Shaping a nanobody against a Thermococcus DUF4258 protein

The starting design is a 124-residue nanobody modelled with all three CDR loops touching its target, a DUF4258 domain-containing protein from Thermococcus. All structures and outcomes here are computed, and none has been checked by experiment.

Target sequence: MDFTKFVAMLRSKSISDVTVTPHCGYRLQVRGIPKGLVKELLYNPQGLRGVIQQAPEGRFKLYYAYTEDKDLIIIVDARHVKSKLKLTVVTVFPQPSKRRTKVKEYGGEE

Starting nanobody: QVQLVESGGGMVQPGGSLRLSCAASGFTFSNYFMAWVRRAPGKGPEWVSTIGPRSLVIYYADSVKGRFTISRDNAKNTLYLQMNSLKPEDTALYYCARTNILLIYPGLGSFDYWGQGTQVTVSS

Residues are numbered sequentially along each chain, not by an antibody scheme. In CDR1, N31 hydrogen-bonds to the target's K13 and N44, while Y32 and F33 touch its Q46 and L37, respectively. CDR2 lies along the target helix bearing E40, and CDR3 meets the target strand from A65 to T67. Each candidate is made from, and compared with, the best design so far, called the incumbent.

What does V57I do in CDR2? It is predicted to impair binding. Valine nestles among the target's P34, L37 and E40, whereas the isoleucine candidate cannot be placed reliably. Both side chains are branched and nonpolar, so the site may be sensitive to size.

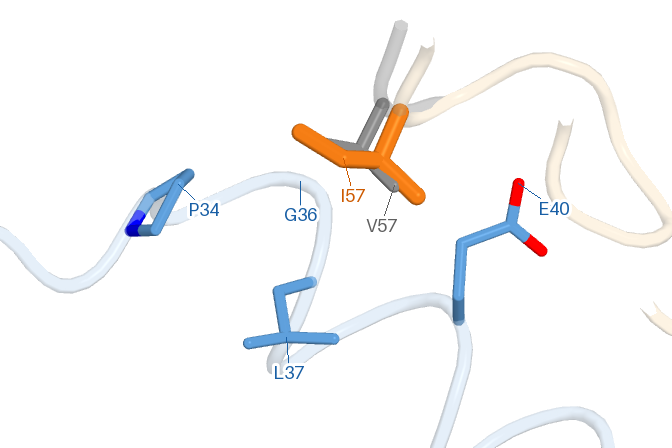
V57I beside target P34, G36, L37 and E40, with the old side chain gray, the new one orange and target residues blue. These views use one predicted model apiece and draw its polar contacts as dashes; the discussion ignores those that don't recur across predictions.

How does Y59N, further along CDR2, fare? Predicted binding is impaired. The tyrosine rests against the target's P34, and with asparagine the complex becomes uncertain. Aromatic rings pair well with proline, and a small amide probably cannot supply that surface.

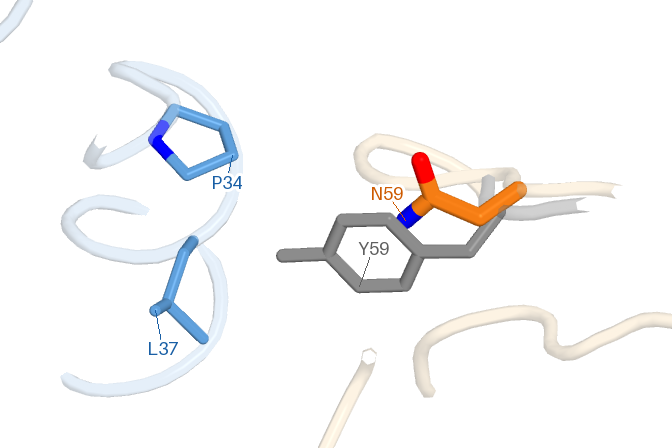
Y59N with target P34 and L37.

What follows from P53R in the same loop? This substitution impairs modelled binding. Proline touches the target's E40 and N44, while arginine yields no dependable arrangement. A long, flexible side chain may crowd the site or loosen a turn that proline holds.

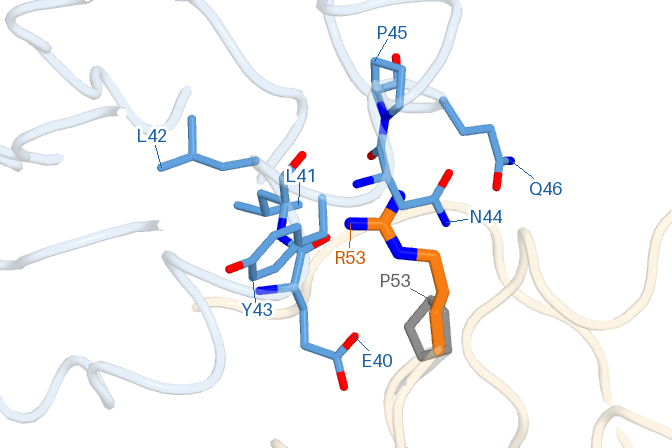
P53R, laid onto the earlier pose, with target E40 through Q46.

How does CDR2 respond to L56H? Binding is expected to suffer. Leucine contacts the target's G36, K39 and E40 and makes a backbone hydrogen bond to E40. The histidine candidate has no clear placement, perhaps because a polar ring suits this helix surface less well.

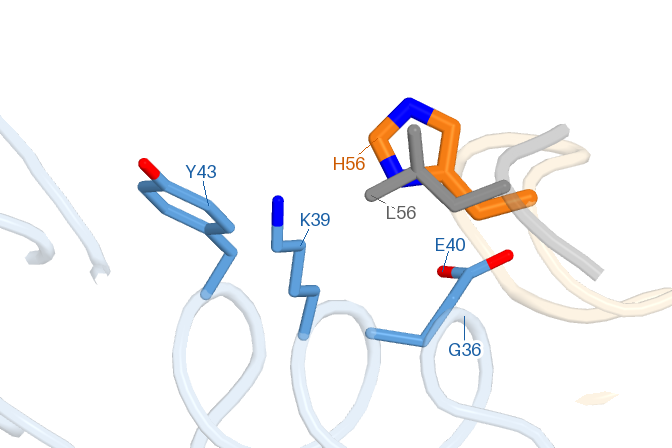
L56H with target G36, K39, E40 and Y43.

What about I104L in CDR3? Predicted binding is essentially unchanged, so the incumbent stays. Isoleucine lies against the target's Y66, which leucine only grazes, and the binder's I101 loses contact with target A65. These contacts seem to contribute little in this design.

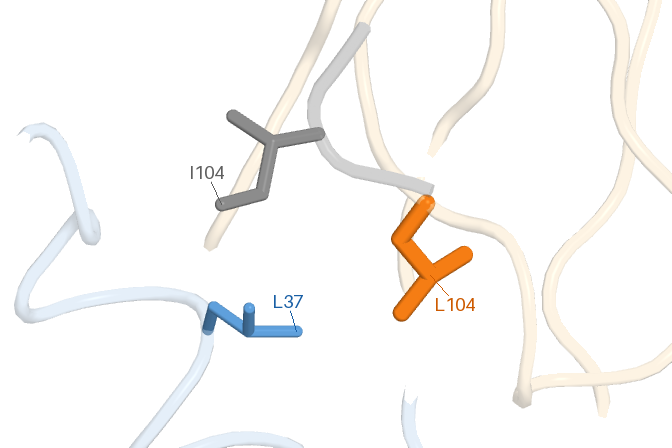
I104L with target L37, the old binder laid onto the new pose.

Does S55G in CDR2 make a difference? It leaves modelled binding about level and is not carried forward. Serine and glycine both make a backbone hydrogen bond to the target's E40, which suggests that the main chain does the work here.

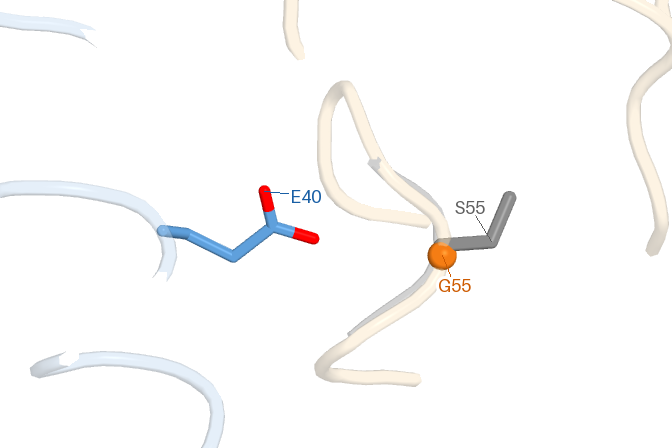
S55G with target E40.

What is the effect of R54H, next door? It is predicted to impair binding. Arginine makes a backbone hydrogen bond to the target's E40 and leans on its Y43, but histidine leaves the docking unresolved. The shorter, mostly neutral ring may be unable to cover that tyrosine in the same way.

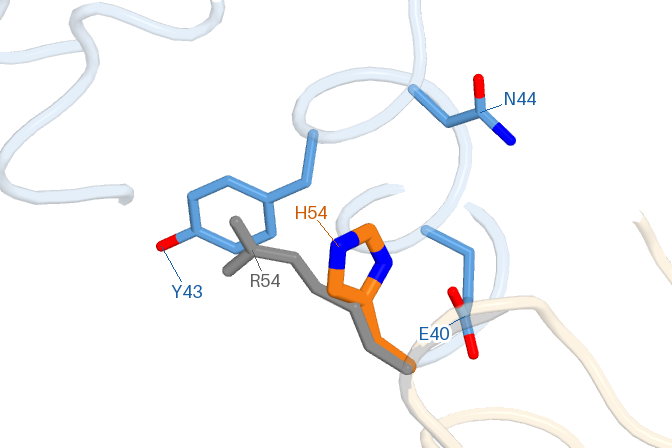
R54H with target E40, Y43 and N44.

And R54K at the same position? Lysine also impairs predicted binding. No trustworthy complex emerges to show whether the contacts with target E40 and Y43 survive. Positive charge alone appears insufficient, and arginine's flat guanidinium group may be what suits the aromatic neighbour.

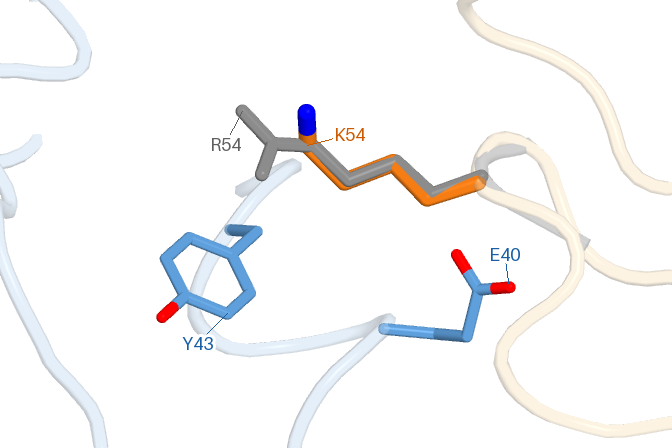
R54K with target E40 and Y43.

How does F33Y in CDR1 compare? Modelled binding is impaired. Phenylalanine makes a nonpolar contact with the target's L37, while the tyrosine candidate's position is uncertain. The added hydroxyl may lack room or a hydrogen-bond partner.

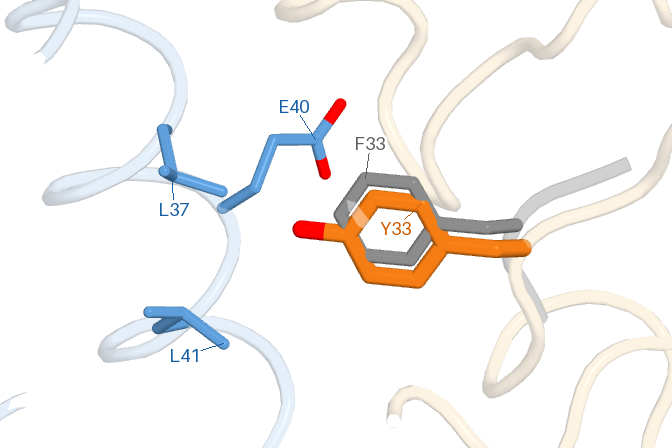
F33Y with target L37, E40 and L41.

What happens with V57G in CDR2? The substitution is expected to impair binding. It removes the side chain that meets target P34, L37 and E40, and no reliable fit is found. Since the larger isoleucine also does worse, valine seems close to the size this site accommodates.

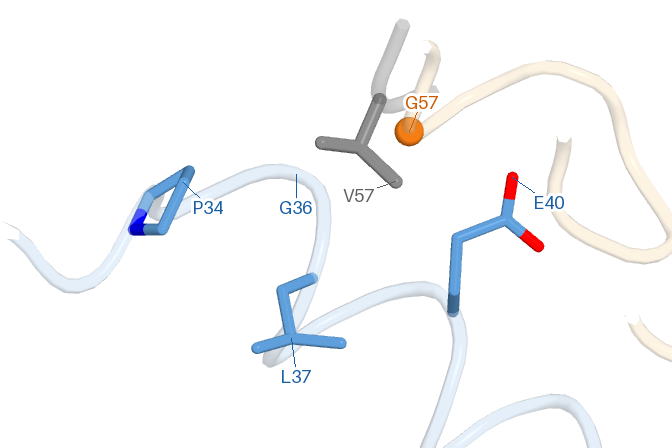
V57G with target P34, G36, L37 and E40.

Where does L102R in CDR3 lead? It is predicted to improve binding and gives a new incumbent. Leucine only brushes the target's Y66. Arginine sits near the target's R49, a like charge, while the binder's I101 and L103 lose their respective contacts with target A65 and T67. These changes do not explain the gain.

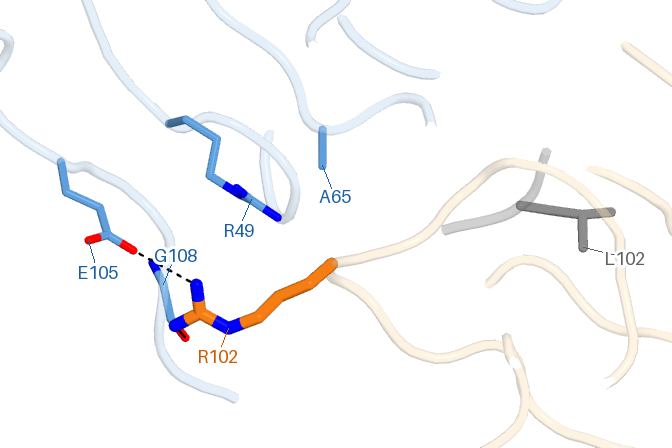
L102R with target R49, A65, E105 and G108, the old binder laid onto the new pose.

With R102 in place, what does the adjacent L103N do? Predicted binding improves greatly, and the substitution is kept. In the incumbent, leucine has no stable partner, whereas asparagine settles against the target's T67 and E68. The binder's I104 also gains a backbone-to-backbone hydrogen bond with target Y66, and its Y105 comes to rest on that same tyrosine. A small polar residue plausibly suits this polar end of the strand, letting CDR3 approach closely enough to pair with it.

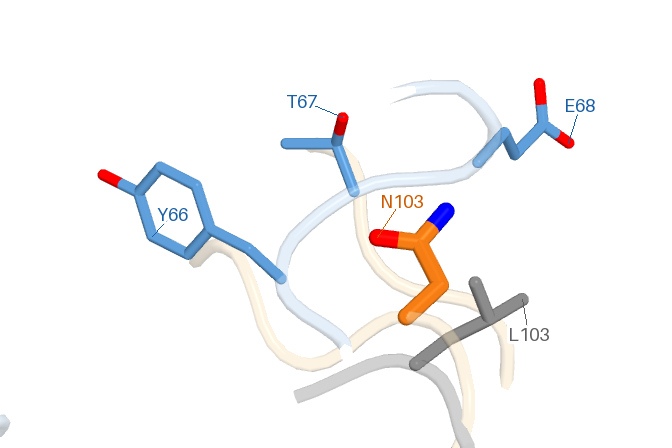
L103N with target Y66, T67 and E68.

What comes of G52R in CDR2? It severely impairs modelled binding. Glycine only skims the target's E40, and the arginine candidate cannot be docked with confidence. Although arginine could in principle pair with glutamate, there is probably no room for it this close to the helix.

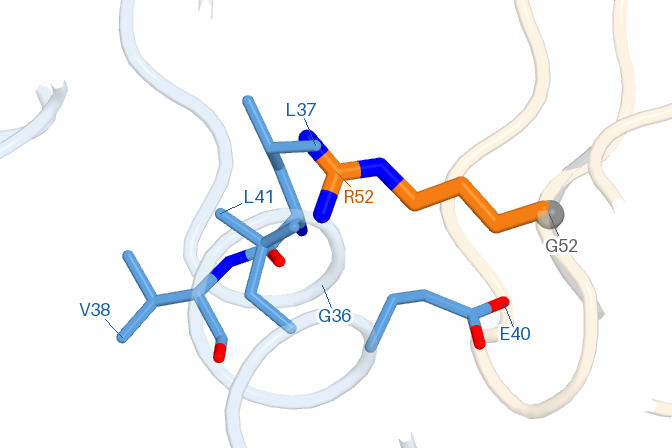
G52R, laid onto the earlier pose, with target G36, L37, V38, E40 and L41.

Does F111L, near the end of CDR3, matter? It is predicted to improve binding and joins the incumbent. Neither residue touches the target consistently, and the binder's I104 loses a contact with target L41, so contacts do not account for the result. An indirect effect on loop shape is possible.

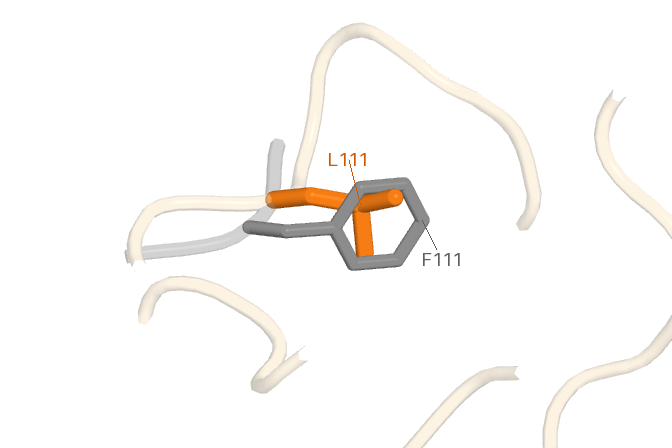
F111L, with no target residue near enough to draw.

How does this incumbent take R54V in CDR2? Computed binding is impaired, so arginine stays. Valine keeps the backbone hydrogen bond to the target's E40, but now rests against E40 instead of target Y43. The binder's P53 meanwhile trades its contact with target E40 for N44. Together with the histidine and lysine results, this suggests that arginine's particular reach and shape matter beside Y43.

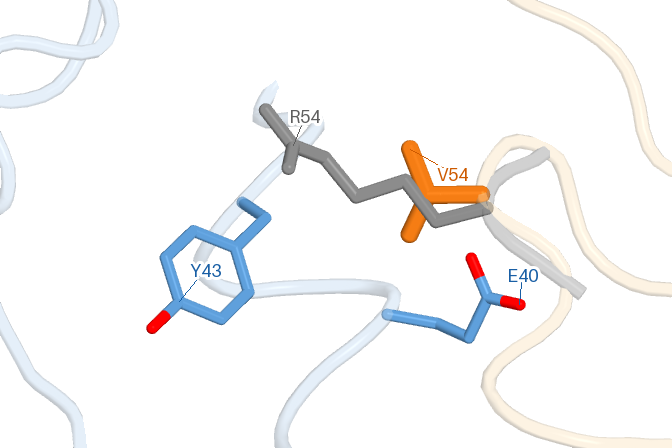
R54V with target E40 and Y43.

What does L56R do in the same loop? It is predicted to impair binding sharply. The incumbent's leucine spans the target's G36, K39, E40 and Y43, with a backbone hydrogen bond to E40, while arginine gives no convincing complex. As with histidine, a polar group may be a poor replacement for nonpolar packing, and repulsion from K39 could add to the cost.

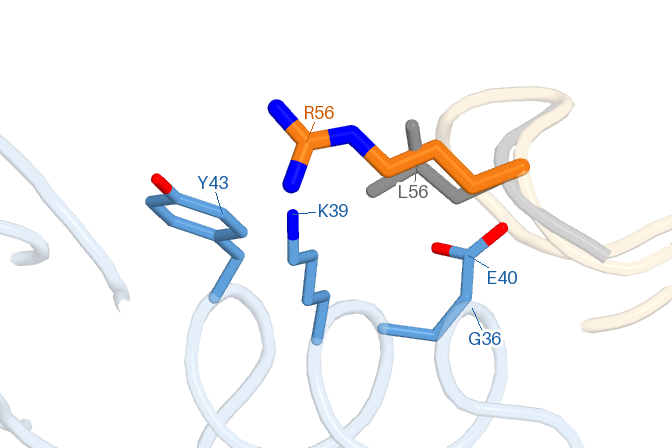
L56R, laid onto the earlier pose, with target G36, K39, E40 and Y43.

The best design of the series carries L102R+L103N+F111L. Its interface is modelled with confidence, and its predicted binding is greatly improved over the start.

Final nanobody: QVQLVESGGGMVQPGGSLRLSCAASGFTFSNYFMAWVRRAPGKGPEWVSTIGPRSLVIYYADSVKGRFTISRDNAKNTLYLQMNSLKPEDTALYYCARTNIRNIYPGLGSLDYWGQGTQVTVSS

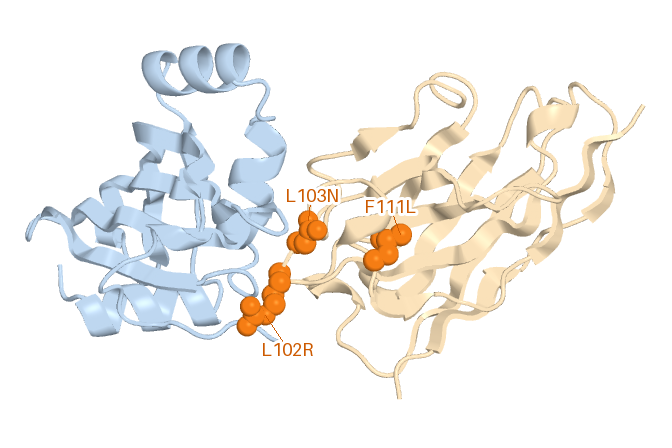
The final complex, with the target pale blue, the binder pale orange and side chains that differ from the start as orange spheres.

The predictions favor a binder that holds both the target's E40 helix and its Y66 strand. At the helix, binder residues 54 to 57 make backbone hydrogen bonds to E40. Around them, the preferred binder residues are a tiny G52, a compact P53, R54 against target Y43, nonpolar L56 and V57, and aromatic F33 and Y59 against target L37 and P34. Binder position 55 accepts serine or glycine in the starting design.

At the strand, the predictions favor a small polar N103 on the binder, with its I104 and Y105 pairing through their backbones with target Y66. They also favor binder R102 and L111, for reasons the contacts leave open. They disfavor bulky arginine at binder positions 52 and 53, replacing R54 even with lysine, polar or charged side chains at 56, a size change at 57, an added hydroxyl at 33 and loss of the ring at 59.